# Side-chain requirements for a minibinder against a bacterial DUF4313 protein

A tryptophan in a loop near the N terminus is the most distinctive residue of this site on the target, a bacterial DUF4313 domain-containing protein. Beside it runs a helix with both hydrophobic and charged side chains, and a loop carrying adjacent aspartates completes the surface.

Target sequence: MIPTWIIHFIPCGQVSYHTHGLNAYGSLELELNLPLEPNQGSVFINLIANEIAEKGKRYRSGDREDDVFNLPVYLYETTPIQPSGSNDRVLRILFCDPAGRYPWEPECEGMYSRQLNVLEKKEMATLLHTRKNGDFHSGPN

The binder is a helical miniprotein of 65 residues.

Starting sequence: MSERKQRRLERALASSPNLLEELQEKGYIEVDYDEEDPDDFTIKINKDDEKFIKALKFVAGFIKD

A model of the two together, with the target as the first chain:
Amino acid sequence: MIPTWIIHFIPCGQVSYHTHGLNAYGSLELELNLPLEPNQGSVFINLIANEIAEKGKRYRSGDREDDVFNLPVYLYETTPIQPSGSNDRVLRILFCDPAGRYPWEPECEGMYSRQLNVLEKKEMATLLHTRKNGDFHSGPN
Amino acid sequence: MSERKQRRLERALASSPNLLEELQEKGYIEVDYDEEDPDDFTIKINKDDEKFIKALKFVAGFIKD
């Protein structure tokens, strides 16, 4: 029997989905913060969870996943919307808006911009800049 | 819809017990368990529910072929 996970849906305040059980695969739990209906949000988060559980992928903060969705998503390590303790960490799945703009970019608007708060936007932008300069890779995104 | 896209969608629907249970309770899917191996099951999507099928088509539009 392969370990499974459950998905919690938070309907109040900022709509959010997160997993419990991915730690059995050596991964942080996933979080998804878009106002999707529960059936849709659960499917979106599970598409990434299956990359971890079935394909053995392990994401770091700032990683881009471009083989699951038509437009790439990013994984960002941060504090969950509802932390149970001061040291809680999740990998948040970040989607771009319909114009291809990500939440750390100034032009990103609406629900997609609200995936990150002001400090998280700065942190993600810095992380991607540092990775580009520090990894000797100037890969296009 | 491509076979790769279909398989990804079906696996995502089956990946967590609480999603699977909720979809069964609402009549959106049927799950056929193997009596010899309860971890081996298949999912049949109820294509008569227009709202659910529309929601699945929305999601499928985001999945990479």
């Amino acid at each position: 029997m392969i370990p499974t996970w459950i998905i919690h849906f938070i309907p109040c305040g900022q709509v959010s989905y997160h997993t419990h059980g991915l730690n059995a695969y050596g991964s942080l739990e996933l979080e998804l913060n878009l106002p999707l209906e529960p059936n849709q949000g659960s499917v979106f988060i599970n598409l990434i969870a299956n990359e971890i559980a079935e394909k053995g992928k392990r994401y770091r903060s700032g990683d881009r996943e471009d083989d699951v969705f038509n437009l790439p998503v990013y994984l960002y390590e941060t504090t969950p919307i509802q932390p149970s303790g001061s040291n809680d960490r999740v990998l948040r799945i970040l989607f771009c808006d319909p114009a291809g703009r990500y939440p750390w970019e100034p032009e990103c608007e609406g629900m997609y911009s609200r995936q990150l708060n002001v400090l998280e936007k700065k942190e993600m932008a810095t992380l991607l800049h540092t990775r580009k300069n520090g990894d000797f890779h100037s890969g296009p995104n | 819809m491509s076979e790769r896209k279909q398989r990804r969608l079906e696996r995502a629907l089956a990946s967590s017990p609480n999603l699977l249970e909720e979809l069964q309770e609402k009549g959106y899917i049927e799950v056929d368990y193997d009596e010899e191996d309860p971890d081996d099951f298949t999912i049949k999507i109820n294509k008569d529910d227009e709202k659910f099928i529309k929601a699945l088509k929305f999601v499928a539009g985001f999945i990479k072929d």

Initially, binder helix 1 lies along the target helix from Asn46 to Lys55, and the start of helix 2 meets target Thr4, Ile6, Ile7 and Ser42. Helix 3 covers target Gln40, Val43 and Phe44, while the binder's tail follows the target loop from Asp66 to Asn70.

Each round makes a mutation in the binder and compares the result with the running best. Every gain, loss or lack of change described here, like every structure, comes from computation rather than measurement.

## 1. Arg8→Glu

Arg8→Glu, in helix 1, is computed to be strongly unfavorable. The arginine rests against target Leu47 and Val68, forms a salt bridge with Glu51 and hydrogen-bonds to the backbone of Asp67, although it also lies near the like-charged Lys55. The mutant cannot be placed reliably on the target. Reversing the charge probably turns attraction to this largely acidic patch into repulsion.

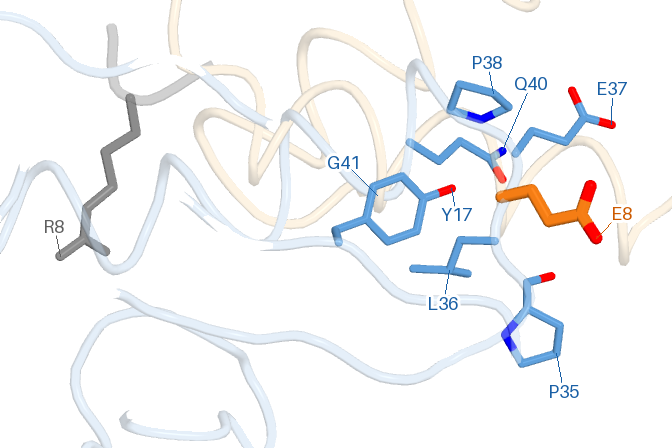
Arg8→Glu overlaid on the earlier pose, with the old side chain in gray, the new one in orange and target residues, including Tyr17, Glu37 and Gln40, in blue. In every panel, a dashed line is a polar contact in that particular model; only those that persist from model to model count as bonds in the text.

## 2. Val59→Ile

In helix 3, Val59→Ile gives a predicted gain and is carried forward. Both side chains sit against target Gln40, Val43 and Phe44. Isoleucine keeps valine's branched shape and adds a carbon, so it may fill the same mostly hydrophobic space more completely.

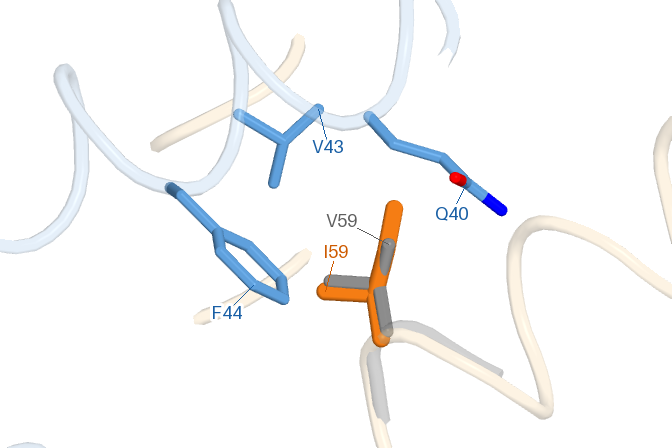
Val59→Ile with target Gln40, Val43 and Phe44.

## 3. Arg8→Leu

Arg8→Leu is predicted to impair binding. Leucine only grazes target Leu47 and gives up the arginine's links to Glu51, Asp67 and Val68. New hydrogen bonds from binder Arg4 to the target Asp67 backbone, and from the binder Ile63 backbone to target Asn70, apparently do not compensate. The penalty is milder than with glutamate, consistent with removing an attraction without adding a repulsion.

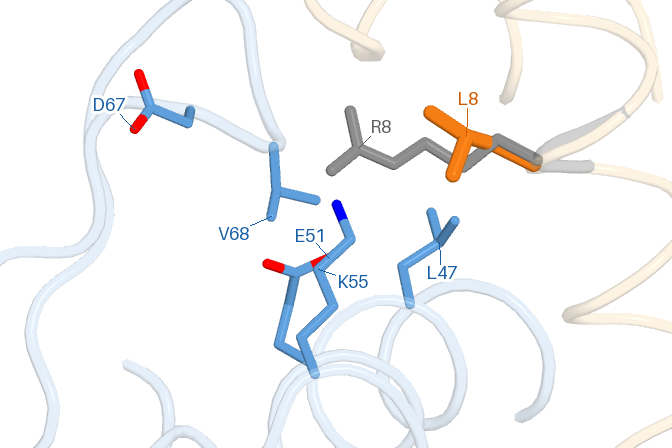
Arg8→Leu with target Leu47, Glu51, Lys55, Asp67 and Val68.

## 4. Ser15→Asn

A large predicted loss follows Ser15→Asn in helix 1. Serine fits against target Trp5 and Asn46 and hydrogen-bonds to Asn50. Asparagine keeps Trp5 and Asn50, reaches Pro3 and adds hydrogen bonds with Trp5 and Glu54. However, it leaves Asn46, and neighboring binder Ser16 loses its own contacts with target Trp5 and Asn46. The larger residue may therefore disturb a close fit that matters more than the added bonds.

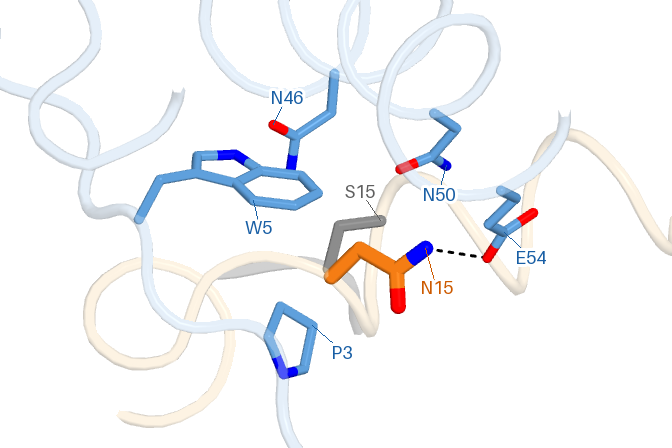
Ser15→Asn with target Pro3, Trp5, Asn46, Asn50 and Glu54.

## 5. Ile59→Thr

Ile59→Thr is predicted to impair binding severely. Threonine still touches target Gln40, Val43 and Phe44, so its partners alone do not explain the result. A likely cost is the placement of a hydroxyl against nonpolar surface. Elsewhere, binder Leu9 and Ala12 gain contact with target Val43, while binder Arg4 approaches the like charge of target Lys55.

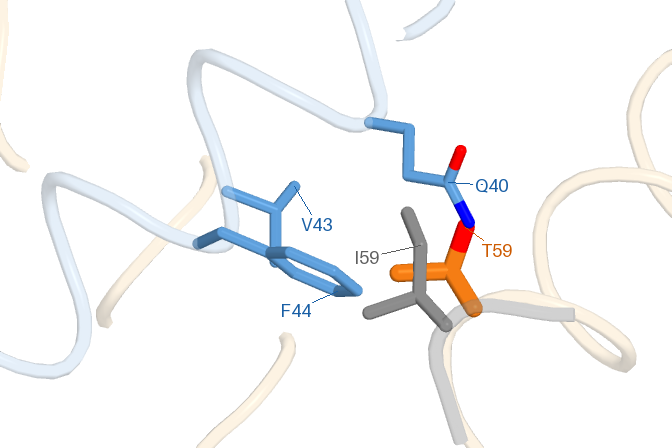
Ile59→Thr beside target Gln40, Val43 and Phe44.

## 6. Phe62→Leu

At the end of helix 3, Phe62→Leu is computed to be highly unfavorable. Leucine preserves both the contact with target Phe44 and the main-chain hydrogen bond with Asn70, although binder Asn18 loses its packing against target Ile6. A flat aromatic ring may suit Phe44 in a way that a branched aliphatic group cannot.

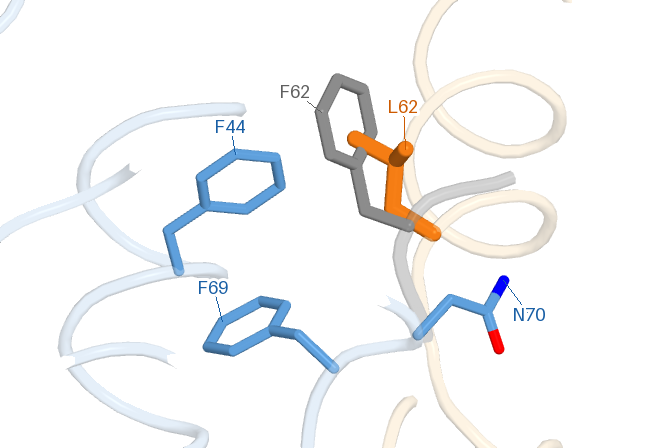
Phe62→Leu with target Phe44, Phe69 and Asn70.

## 7. Asp65→Tyr

Asp65→Tyr, at the binder's C terminus, brings a large predicted loss. The aspartate makes only glancing contact with target Asn70, and the mutant has no dependable modelled position. So slight a contact does not account for the size of the effect.

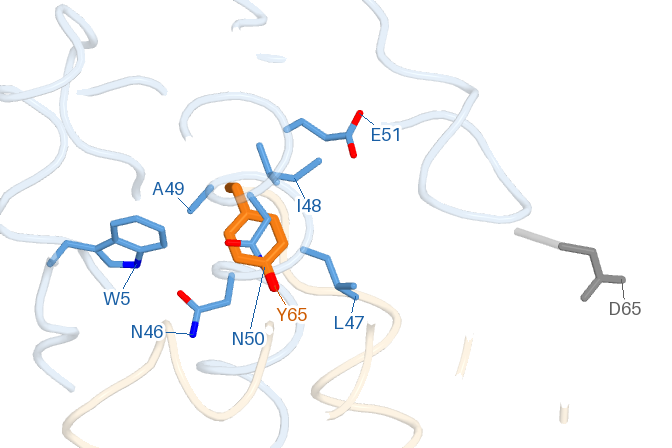
Asp65→Tyr overlaid on the earlier pose, with target residues including Trp5, Asn46, Leu47 and Asn50.

## 8. Ser16→Val

Ser16→Val, in the loop after helix 1, is predicted to impair binding greatly. Serine lies against target Trp5 and Ile7 and hydrogen-bonds to Asn46, whereas valine meets Ser42 and Val43. Binder Ser15 gains a backbone hydrogen bond to target Asn46, but binder Ala12 loses its hold on that residue, and the salt bridge from binder Arg11 to target Glu54 breaks. Exchanging the small polar side chain for a branched nonpolar one appears to shift helix 1.

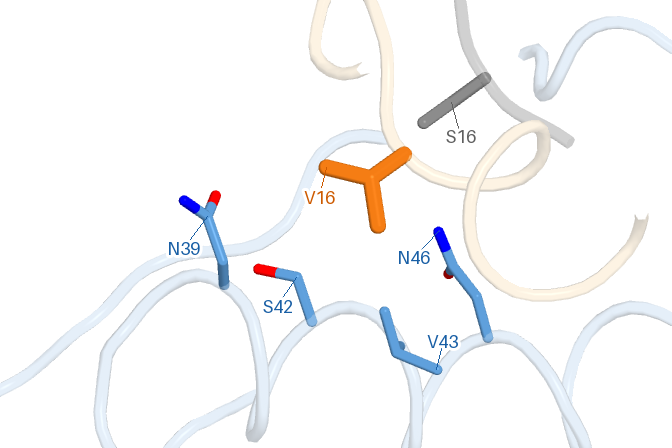
Ser16→Val, with the old binder overlaid on the new pose, beside target Asn39, Ser42, Val43 and Asn46.

## 9. Leu19→Phe

Leu19→Phe, in helix 2, is computed to be favorable and joins Ile59 in the running best. Leucine contacts target Ser42, while phenylalanine spreads across Asn39, Ser42 and Val43. Binder Ala12 also comes to touch target Val43. The benefit plausibly comes from covering more of the target helix with a broad ring.

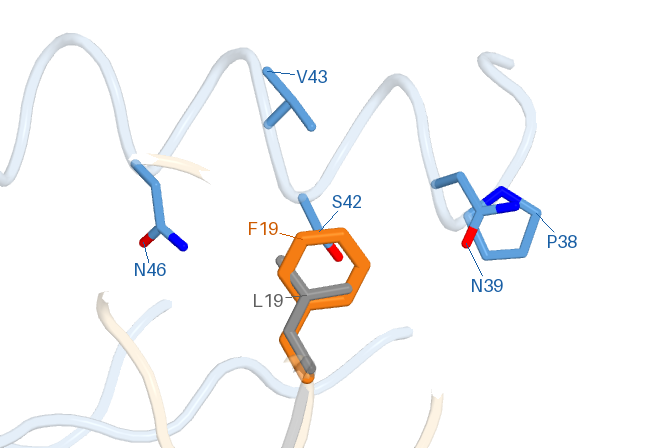
Leu19→Phe with target Pro38, Asn39, Ser42, Val43 and Asn46.

## 10. Arg8→Leu

Repeated with Phe19 in place, Arg8→Leu again produces a predicted loss. Leucine scarcely reaches target Leu47, and the arginine's bonds to Glu51 and Asp67 disappear. Binder Arg4 and Lys64 make new polar contacts with target Asp67, while binder Ser16 loses its hydrogen bond to target Asn46. Broader packing by helix 2 does not seem to make the arginine dispensable.

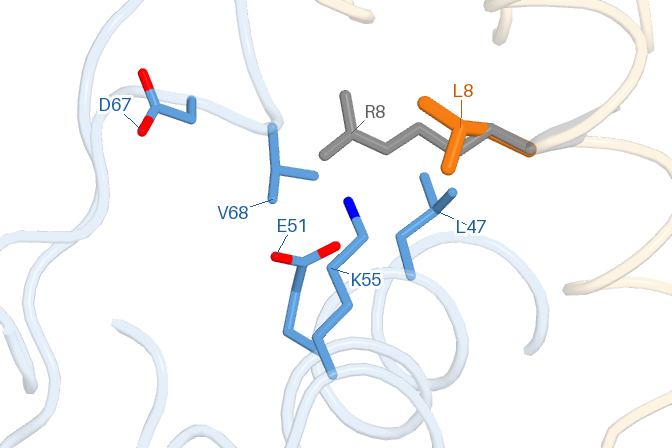
Arg8→Leu beside target Leu47, Glu51, Lys55, Asp67 and Val68.

## 11. Lys64→Ile

In the binder's tail, Lys64→Ile is computed to be very unfavorable. Lysine runs along target Asp67, Val68 and Phe69, hydrogen-bonds to the backbone of Asp66 and pairs its main chain with that of Val68. The mutant's placement is uncertain. A long, positive side chain probably suits this acidic loop better than a short, branched hydrocarbon.

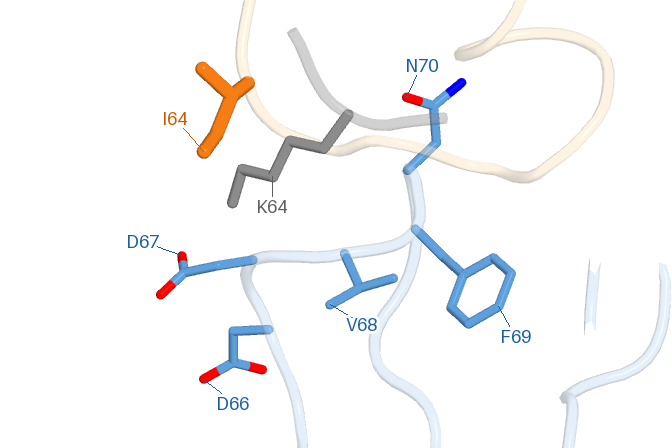
Lys64→Ile with the target loop from Asp66 to Asn70.

## 12. Ala55→Ile

Ala55→Ile, in helix 3, is predicted to improve binding and is kept alongside Phe19 and Ile59. Alanine just brushes target Gln40, whereas isoleucine extends to Glu37. Binder Leu9 also settles against target Val43. The larger side chain may fill spare room at the edge of the interface, though its direct effect cannot be separated from the adjustment at Leu9.

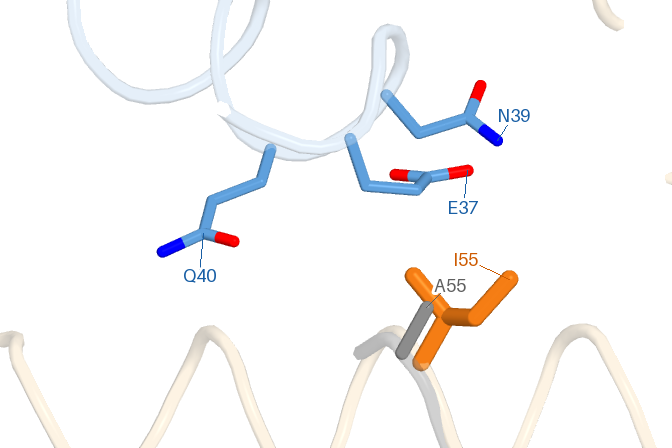
Ala55→Ile with target Glu37, Asn39 and Gln40.

## 13. Ile59→Glu

The predicted loss from Ile59→Glu is large. Isoleucine sits against target Gln40, Val43 and Phe44, and no trustworthy arrangement emerges with glutamate. Burying a charge there would be costly, which agrees with the apparent preference for isoleucine or valine over threonine.

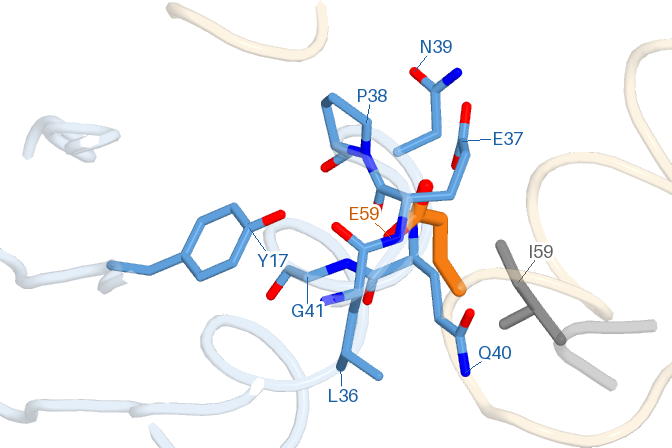
Ile59→Glu overlaid on the earlier pose, with target Tyr17 and Leu36 through Gly41.

## 14. Leu9→Ser

Leu9→Ser, in helix 1, is predicted to impair binding sharply. Leucine touches target Val43 in the running best, but the serine mutant cannot be positioned with confidence. A small polar residue would give up that hydrophobic contact and might also loosen the binder's own fold.

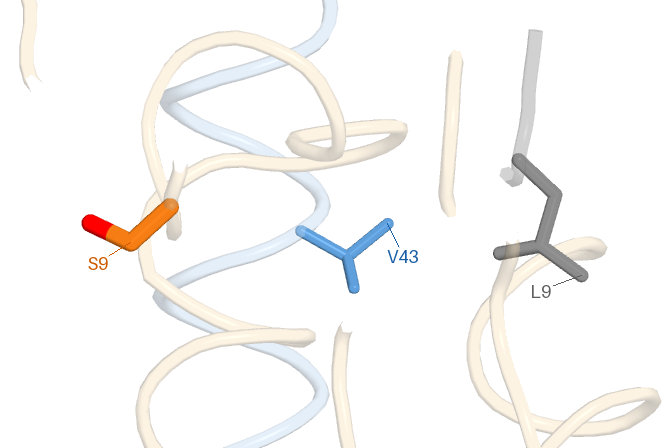
Leu9→Ser overlaid on the earlier pose, with target Val43.

## 15. Phe62→His

Phe62→His is computed to be unfavorable. Histidine retains the contact with target Phe44 and the main-chain bond with Asn70, while binder Leu9 parts from target Val43. The penalty is smaller than that of leucine in round 6, albeit on a different running best. This suggests that a flat ring helps, and that the larger, nonpolar ring of phenylalanine helps more.

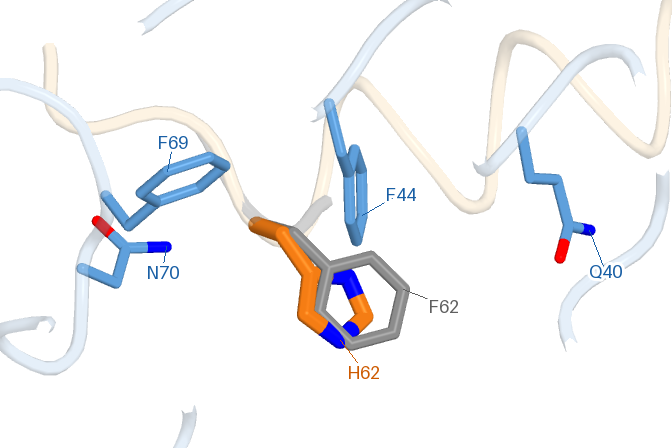
Phe62→His with target Gln40, Phe44, Phe69 and Asn70.

## 16. Leu9→Ala

Leu9→Ala leads to a large predicted loss. Where leucine reaches target Val43, alanine leaves the complex without a reliable model. Because alanine is nonpolar and favors helices, serine's polarity is unlikely to be the whole explanation for round 14. Both results point to a need for leucine's bulk.

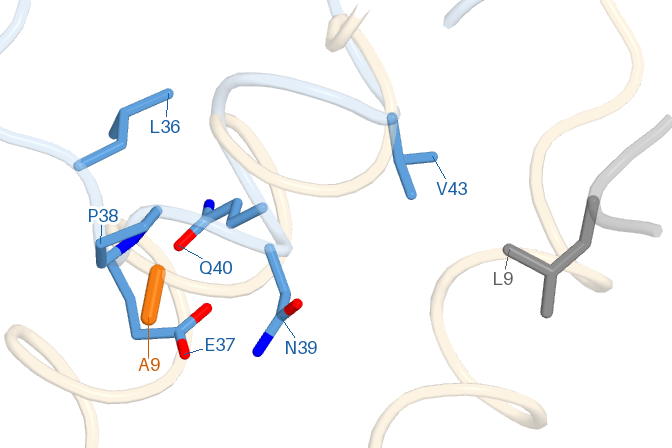
Leu9→Ala overlaid on the earlier pose, with target Leu36 through Gln40 and Val43.

## 17. Asn18→Asp

In helix 2, Asn18→Asp is computed to be strongly unfavorable. Asparagine leans on target Ile6 and hydrogen-bonds to the backbone of Ile7, while the mutant's contacts remain undetermined. Aspartate has nearly the same shape but is charged and lacks the amide donor, so it may be unable to satisfy this target strand.

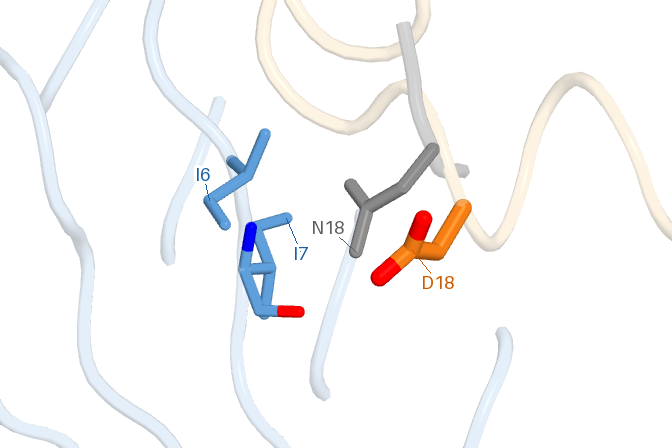
Asn18→Asp overlaid on the earlier pose, with target Ile6 and Ile7.

## 18. Asp65→Asn

Asp65→Asn is predicted to impair binding severely. The original residue hardly meets target Asn70, yet even this conservative mutation leaves the binder's position unresolved. Asparagine and tyrosine both remove a negative charge, which may matter, but the contacts offer no explanation.

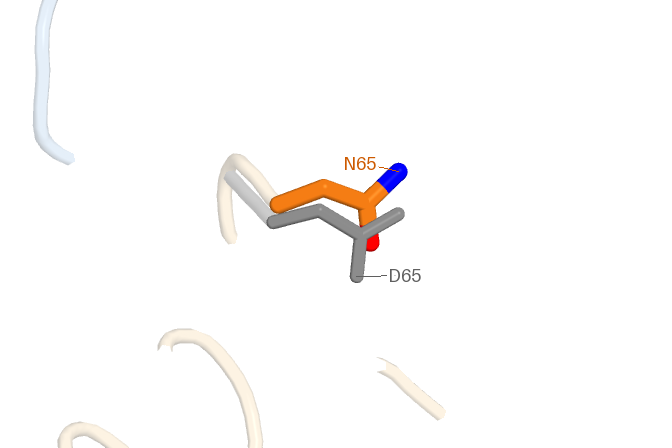
Asp65→Asn, with no target residue near enough to be drawn.

## 19. Phe19→Tyr

Phe19→Tyr is computed to be roughly neutral, and the running best keeps phenylalanine. Tyrosine stays against target Asn39 and Ser42 and adds a hydrogen bond to Asn39, but loses Val43. Binder Ser16 gains hydrogen bonds with target Trp5 and binder Ile59 reaches target Asn39, while binder Arg8 loses a salt bridge with target Asp67. These changes appear to cancel.

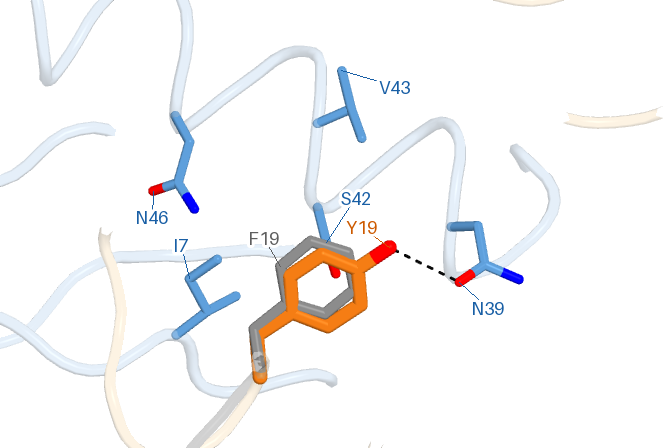
Phe19→Tyr with target Ile7, Asn39, Ser42, Val43 and Asn46.

## The resulting design and the target's preferences

The overall best design combines Val59→Ile, Leu19→Phe and Ala55→Ile. It shows a large predicted gain over the start, and its interface is modelled with confidence.

Final sequence: MSERKQRRLERALASSPNFLEELQEKGYIEVDYDEEDPDDFTIKINKDDEKFIKILKFIAGFIKD

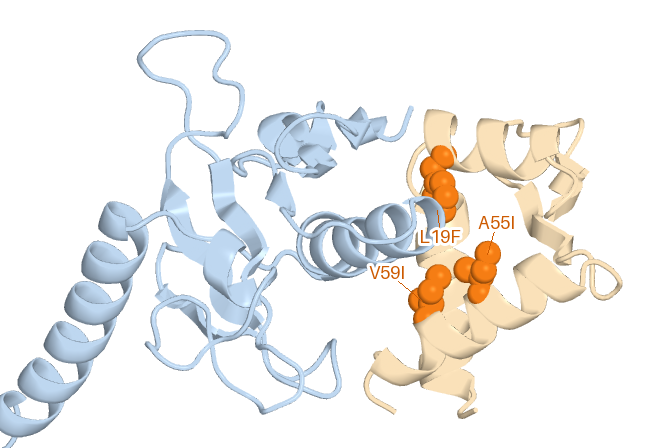
The final complex, with the target in pale blue, the binder in pale orange and the mutated side chains Phe19, Ile55 and Ile59 as orange spheres.

The predictions favor ample hydrophobic coverage of the target from Glu37 to Phe44. In the binder, this means isoleucine at 55 and 59, leucine at 9, phenylalanine at 62 and an aromatic ring at 19, where phenylalanine and tyrosine serve about equally. Smaller or more polar residues at 9, 59 and 62 are disfavored.

Around that center, the predictions favor keeping the binder's polar residues: Arg8 facing target Glu51 and Asp67, Lys64 along the acidic loop, small serines at 15 and 16 beside target Trp5 and Asn46, and the Asn18 amide at the target Ile7 backbone. They also favor binder Asp65, for reasons that remain unclear. The changes they argue against are removing positive charge at 8 or 64, adding bulk at 15 or 16, and introducing an acid at 8, 18 or 59.